Side-chain changes in a nanobody against a bacterial alanine racemase N-terminal domain-containing protein

Target sequence: MPVYLDPQSLGLQPQTIIEEIDCNTIAIVIHRKSRIIMADGKKILAKAEKITNALPDRKVILKTSAPVCRKTLQYLAVNGIEISNY

Starting nanobody (VHH) sequence: EVQLVESGGGLVQPGGSLRLSCAASGFTFSGSVMSWVRQAPGKGLEWIGVIFIKGNTRYNPSLKSLVTISRDNSKNTLYLQMNSLRAEDTATYYCARNNVIGFFVGSFSFDIWGQGTTVTVSS

Here is the predicted structure of the unmutated complex.
Amino acid sequence: MPVYLDPQSLGLQPQTIIEEIDCNTIAIVIHRKSRIIMADGKKILAKAEKITNALPDRKVILKTSAPVCRKTLQYLAVNGIEISNY
Amino acid sequence: EVQLVESGGGLVQPGGSLRLSCAASGFTFSGSVMSWVRQAPGKGLEWIGVIFIKGNTRYNPSLKSLVTISRDNSKNTLYLQMNSLRAEDTATYYCARNNVIGFFVGSFSFDIWGQGTTVTVSS
Repeated sequence: MPVYLDPQSLGLQPQTIIEEIDCNTIAIVIHRKSRIIMADGKKILAKAEKITNALPDRKVILKTSAPVCRKTLQYLAVNGIEISNY
Repeated sequence: EVQLVESGGGLVQPGGSLRLSCAASGFTFSGSVMSWVRQAPGKGLEWIGVIFIKGNTRYNPSLKSLVTISRDNSKNTLYLQMNSLRAEDTATYYCARNNVIGFFVGSFSFDIWGQGTTVTVSS
């Protein structure tokens, strides 16, 4: 069973889906068909920063069913956000 | 003419500290994700940690208390601070540039390597 965290306790909007993958890794979960583009990538990084401020010892990843555009992949990668596609 | 050159290795006593430097040239250092990797004599490569473009770091859990990675983008230089050194920290230390194309969970690769600098921890 997935373990979800309360986004509001992390300073995030209530609709944000935050999954605890393991004791070291937290995922921002985006389940959709539309491609993740640079505008989305900027929002994802901003959310990851709030999570890191609250939980500085945790790795933040993007867990998504969506395709991610190449520029957004690189943007997230150089900022330390790994991607798990499902 | 892409190049990474490590320096600062040498002989150090157990319990001592050492700072290694890695001078980068031929690429945009400030836009690059960089790692330190070491190889003890007769052993395989062991990843030490990574530093991302904004300076946030991630470390091998077994080494986290011993090491600090930093960068100075104005000098195109990567640093590794090592403290409380022990005999098992004797190794050749390499800096490397991470390949960020397809930076997916559980996948690290490096496309540029330095020649290495040797650290010997001995009484």

The target was a bacterial alanine racemase N-terminal domain-containing protein, or possibly one domain of it. The site centred on a helix carrying R70, L73, Q74, A77, V78 and N79, a loop from G80 to E82, and a strand from I83 to N85, with E49, K59 and I61 nearby. All structures and binding effects described here were computed, and none was measured. Residues are numbered sequentially along each chain, not by an antibody scheme.

In the starting nanobody, V33 in CDR1, F52 and I53 in CDR2, and V100 in CDR3 gathered around target V78. Binder R58 in CDR2 reached target E82, while F103, F104 and V105 in CDR3 spanned the helix, loop and strand. This design was the first reference, meaning the best design so far, from which each new one was made and against which it was judged.

The first design combined F104W and V105T and was predicted to bind worse. Binder F104 had rested against target L73 and I83, while V105 had touched target I61 and E82 and shared a backbone hydrogen bond with I83. A bulkier ring or a hydroxyl may have suited this largely nonpolar patch poorly, but the new complex was too uncertain to tell.

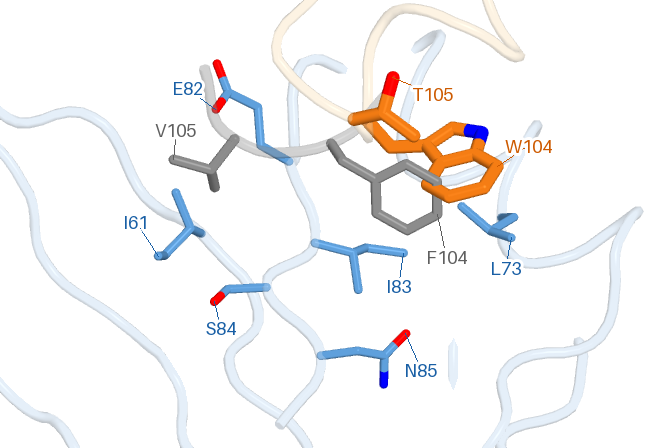
F104W and V105T near target I61, L73, E82 and I83, with old side chains in gray, new ones in orange and target residues in blue. Throughout, dashed lines are the polar contacts of just the one model drawn; the description keeps to bonds found in a majority of the models.

With F52V and R58T in CDR2, the nanobody was predicted to bind far worse. The F52 ring had covered target V78, N79 and G80. Binder R58, though close to the like charge of target K59, had formed a salt bridge with E82 and a hydrogen bond to the G80 backbone. No reliable placement emerged, and the shorter side chains probably could not span the same distances.

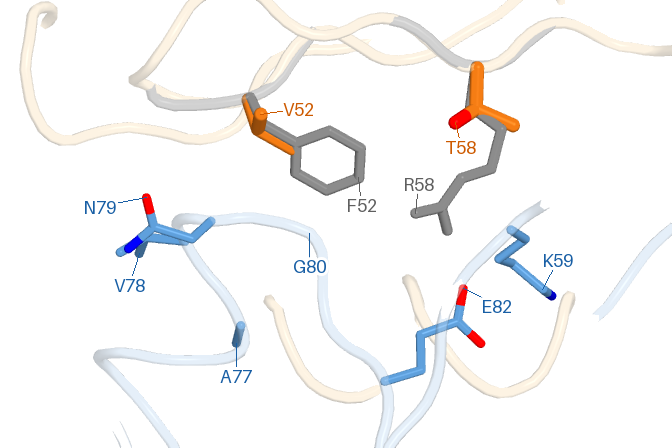
F52V and R58T, overlaid on the reference complex, with target K59, V78, N79, G80 and E82.

A design carrying I53M and F104M was also predicted to bind far worse. Binder I53 had leaned on target V78, with a hydrogen bond joining their backbones, and F104 had met target L73 and I83. The new contacts could not be established. Methionine is nonpolar but flexible, so the defined shape of the branched chain or the ring may have been missed.

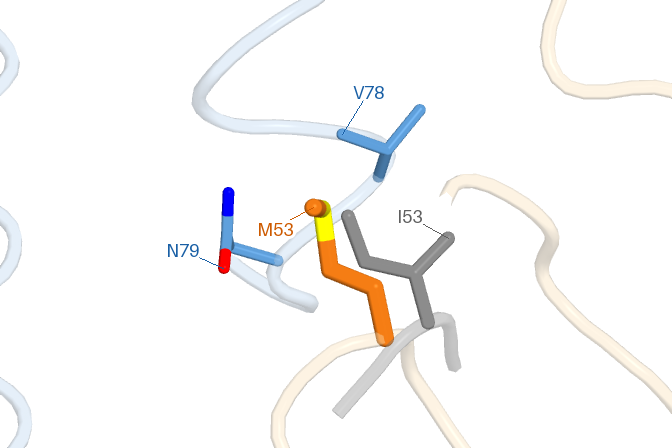
I53M beside target V78 and N79.

The single change V33F in CDR1 gave a design predicted to bind far worse. The small valine had sat directly against target V78, and the variant had no dependable bound arrangement. A phenyl ring plausibly crowded a spot already shared by several binder side chains.

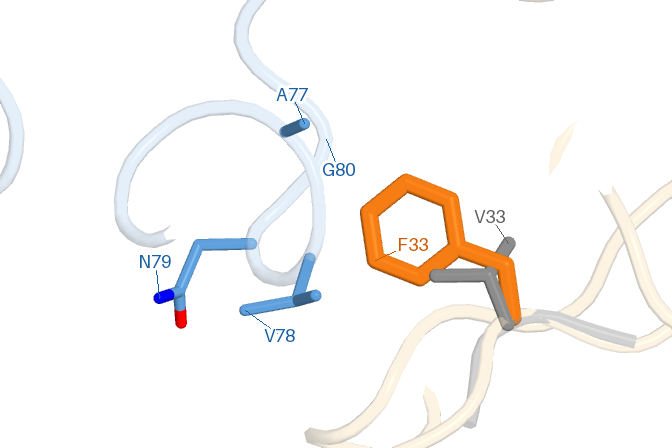
V33F, overlaid on the reference complex, with target A77, V78, N79 and G80.

The I53S design was likewise predicted to bind far worse. Serine could in principle keep the backbone hydrogen bond to target V78, but it offers little of isoleucine's nonpolar surface. Although the variant could not be placed with confidence, the result suggested that side-chain packing mattered here.

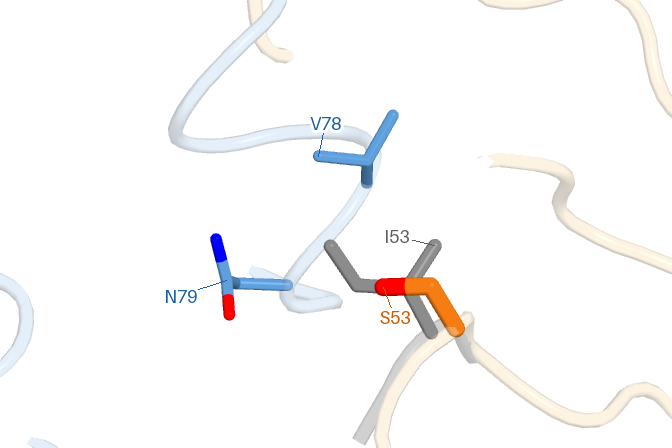
I53S, superimposed on the reference complex, with target V78 and N79.

Next came R58F with V105G, a design predicted to bind far worse. Phenylalanine could not supply the arginine's polar bonds to target G80 and E82, and glycine had no side chain to lay against target I61. The modelled complex was unreliable, and either loss could have been responsible.

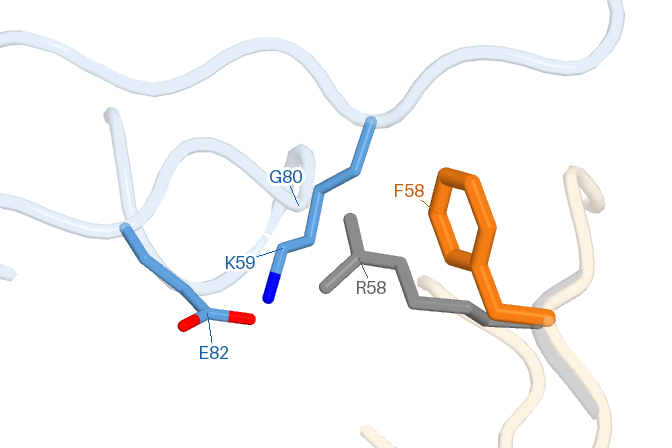
R58F, overlaid on the reference complex, with target K59, G80 and E82.

The design pairing N56Q in CDR2 with F104Y in CDR3 was predicted to bind better. Binder residue 56 only grazed target N79 before and after, and Y104 kept the ring's contacts with target L73 and I83. The difference appeared next door, where binder F103 gained contact with target I81 and a backbone hydrogen bond to I83. CDR3 may have settled more closely against the strand, though neither change could be credited alone. Both were carried forward in the new reference.

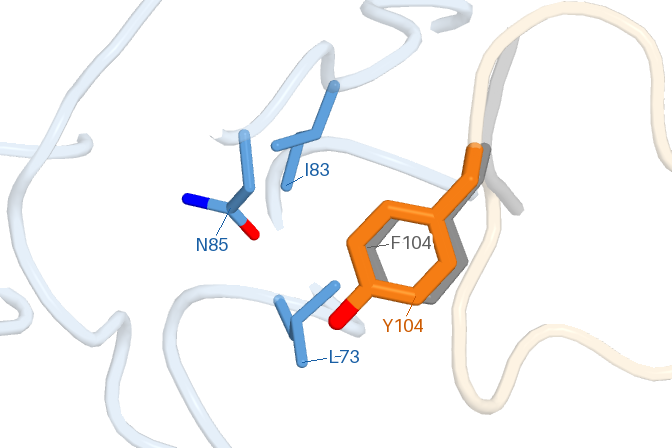
F104Y beside target L73, I83 and N85.

With I101Y and F103Y in CDR3, the next design was predicted to bind worse. Binder I101 had brushed target R70 and Q74, and Y101 brushed only R70. F103 had lain across target A77, G80, I81 and E82, whereas Y103 merely skimmed L73 and A77 and lost the backbone bond to I83. Binder V105 also parted from target I61. One reading is that the added hydroxyl at 103 did not fit and displaced the loop, although I101Y may have contributed.

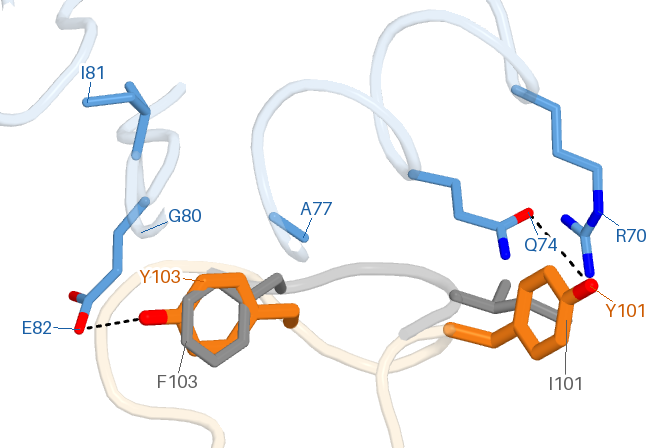
I101Y and F103Y with target R70, Q74, A77, G80, I81 and E82.

The design with I53V and R58Y was predicted to bind far worse. Valine trimmed the side chain that had met target V78, and tyrosine removed the positive charge that had paired with target E82. With no trustworthy structure for the variant, these remained possible causes only.

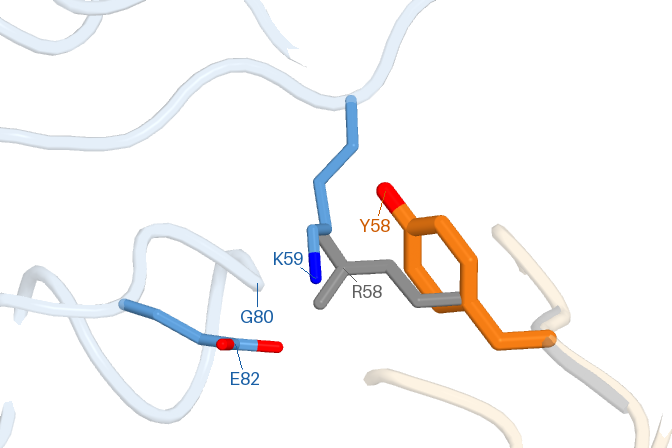
R58Y, superimposed on the reference complex, with target K59, G80 and E82.

At the same positions, I53M and R58G produced another design predicted to bind far worse. Its placement was again uncertain. Glycine could replace none of the arginine's side-chain contacts with target K59, G80 and E82, and methionine may have fitted target V78 less neatly than isoleucine.

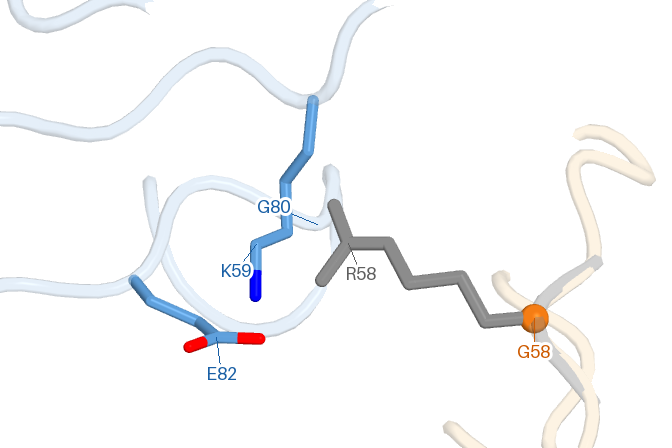
R58G, overlaid on the reference complex, with target K59, G80 and E82.

When R58N was combined with F103G, the nanobody was predicted to bind far worse. Asparagine is polar but short and neutral, so it could not form the salt bridge to target E82. Glycine removed the ring that had covered target A77 and the adjoining loop. No clear binding arrangement remained, perhaps because CDR2 and CDR3 both lost their hold on that loop.

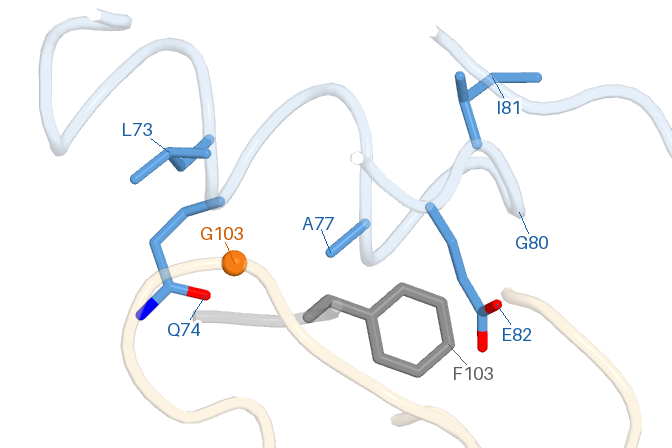
F103G with target L73, Q74, A77, G80, I81 and E82.

The design with G102V alone, in CDR3, was predicted to bind worse. The glycine had made glancing contact with target L73. Valine found no lasting partner, and neighbouring binder F103 lost its contact with target I81. A side chain that branches close to the backbone may have strained the loop while adding nothing to the interface.

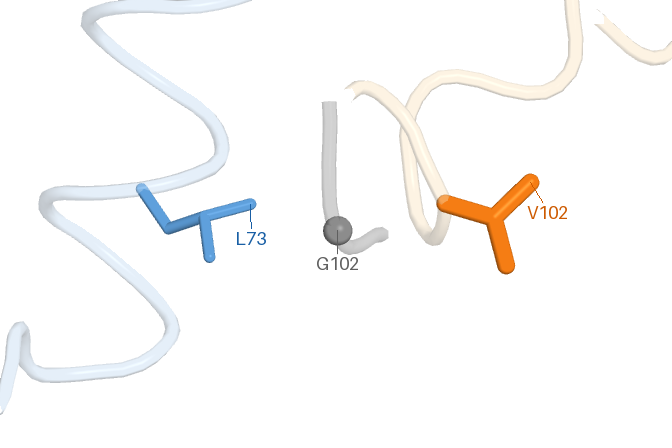
G102V near target L73.

The I101D design, also changed in CDR3, was predicted to bind better. Where isoleucine had hardly reached target R70 and Q74, aspartate formed a salt bridge with R70 and a hydrogen bond to Q74. Elsewhere, binder F108 came to rest on target E82, and binder V100 left target V78. The gain belonged to this one change, most likely because a carboxylate complemented the positive, polar end of the helix. This design became the reference.

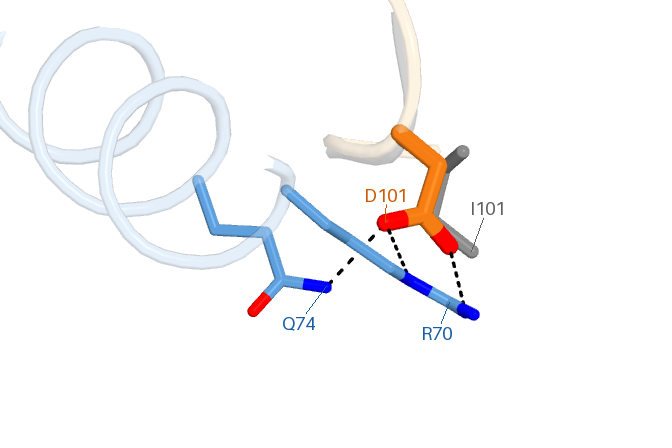
I101D with target R70 and Q74.

With G102N and F108Y in CDR3, the nanobody was predicted to bind better. N102, like the glycine before it, only brushed target L73. Y108 kept its ring against target E82 and added a hydrogen bond to it. A hydroxyl is a good partner for a carboxylate, making this the likelier source of the gain, but the changes were not tested separately. Both passed into the new reference.

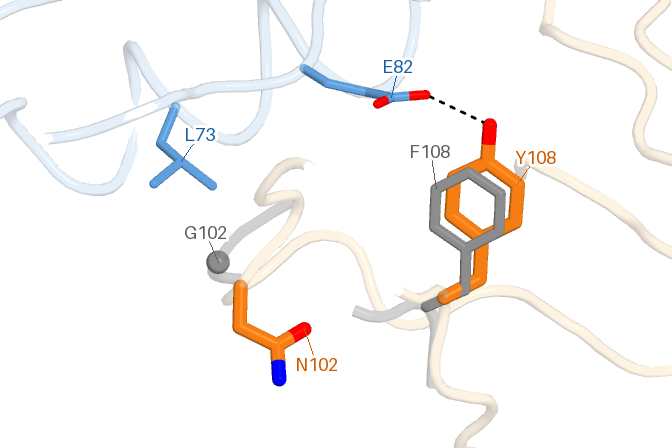
G102N and F108Y with target L73 and E82.

The design carrying V100G and V105G was predicted to bind far worse. In the reference, binder V100 lay against target Q74 and A77, and V105 against target I61 and E82. The variant could not be positioned reliably. The glycines removed nonpolar surface and probably loosened CDR3, which may also have cost the backbone bond from residue 105 to target I83.

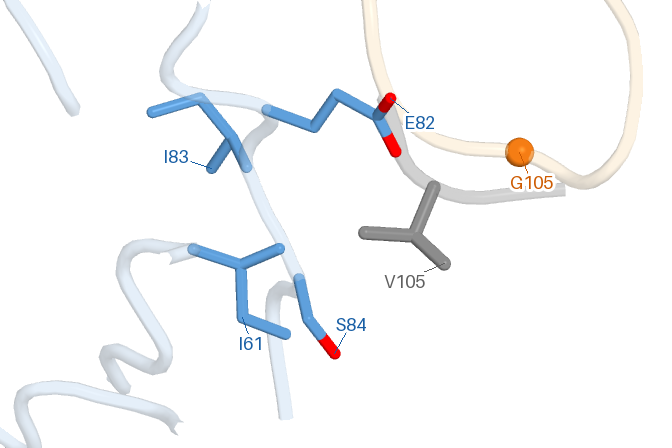
V105G, superimposed on the reference complex, with target I61, E82, I83 and S84.

F52Y together with D101Q gave a design predicted to bind far worse. Y52 kept the contacts with target V78 and G80 and added N79, but binder R58 lost both its packing and its hydrogen bond at target G80. Neutral Q101 only skimmed target R70, L73 and Q74, without the aspartate's salt bridge or hydrogen bond. Both the missing charge and a disturbance of CDR2 could have counted.

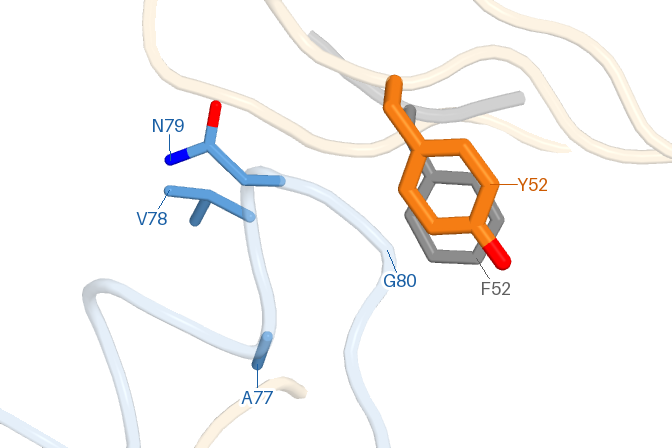
F52Y with target A77, V78, N79 and G80.

With Y104I and Y108M, the design was predicted to bind far worse. Y104 had rested on target L73 and I83, whereas I104 scarcely reached I83. M108 kept neither the packing nor the hydrogen bond at target E82. Binder V100 regained contact with target V78, but that apparently could not make up for what the rings had provided.

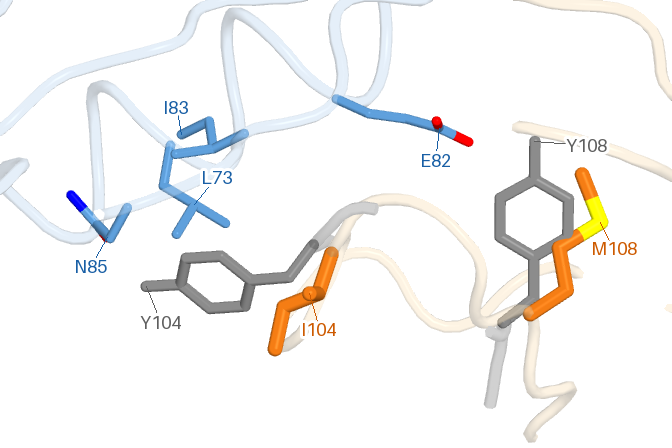
Y104I and Y108M with target L73, E82, I83 and N85.

The V33N design was predicted to bind far worse. Asparagine still touched target V78 and even added a hydrogen bond to the backbone of target A77. However, binder F52 lost contact with V78, while binder R58 stopped packing against target G80 and sat close to the positive charge of target K59. The new bond seemed to come at the expense of the surrounding fit.

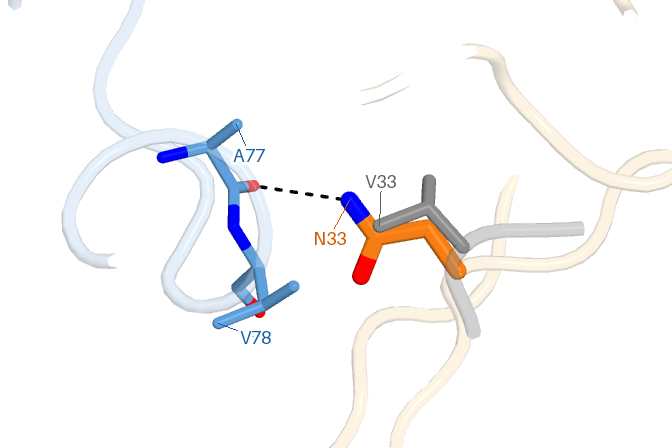
V33N beside target A77 and V78.

The best design overall carried N56Q, I101D, G102N, F104Y and F108Y, and was predicted to bind far better than the starting nanobody. Its interface was modelled with confidence and also included a salt bridge between binder K54 and target E49.

Best design sequence: EVQLVESGGGLVQPGGSLRLSCAASGFTFSGSVMSWVRQAPGKGLEWIGVIFIKGQTRYNPSLKSLVTISRDNSKNTLYLQMNSLRAEDTATYYCARNNVDNFYVGSYSFDIWGQGTTVTVSS

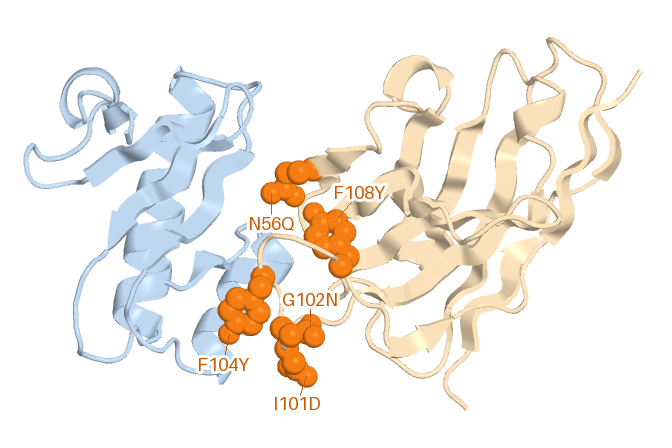
The whole final complex, with the target in pale blue, the binder in pale orange and the side chains that differ from the start as orange spheres.

Taken together, the predictions favored a snug nonpolar cluster around target V78, built from a small valine at binder position 33, phenylalanine at 52 and isoleucine at 53. Across the target's helix, loop and strand, they favored V100, aromatic rings at 103 and 104, and V105, with the backbones of F103 and V105 hydrogen bonded to target I83. Polar groups did best where they had a matching partner: binder D101 at target R70 and Q74, binder R58 at target G80 and E82, and binder Y108 at target E82. The evidence for individual side chains was most direct at 33, 53, 101 and 102, which were changed alone, while the other preferences rested on paired changes.

The predictions argued against a bulky or polar residue at binder position 33, serine at 53 and valine at 102. They also disfavored designs that replaced R58, put glycine in place of the packing residues of CDR3, or gave up the rings at 104 and 108. Swapping phenylalanine for tyrosine depended on its surroundings: it appeared at 104 and 108 in designs predicted to bind better, but at 52 and 103, where the rings lay against target G80, in designs predicted to bind worse.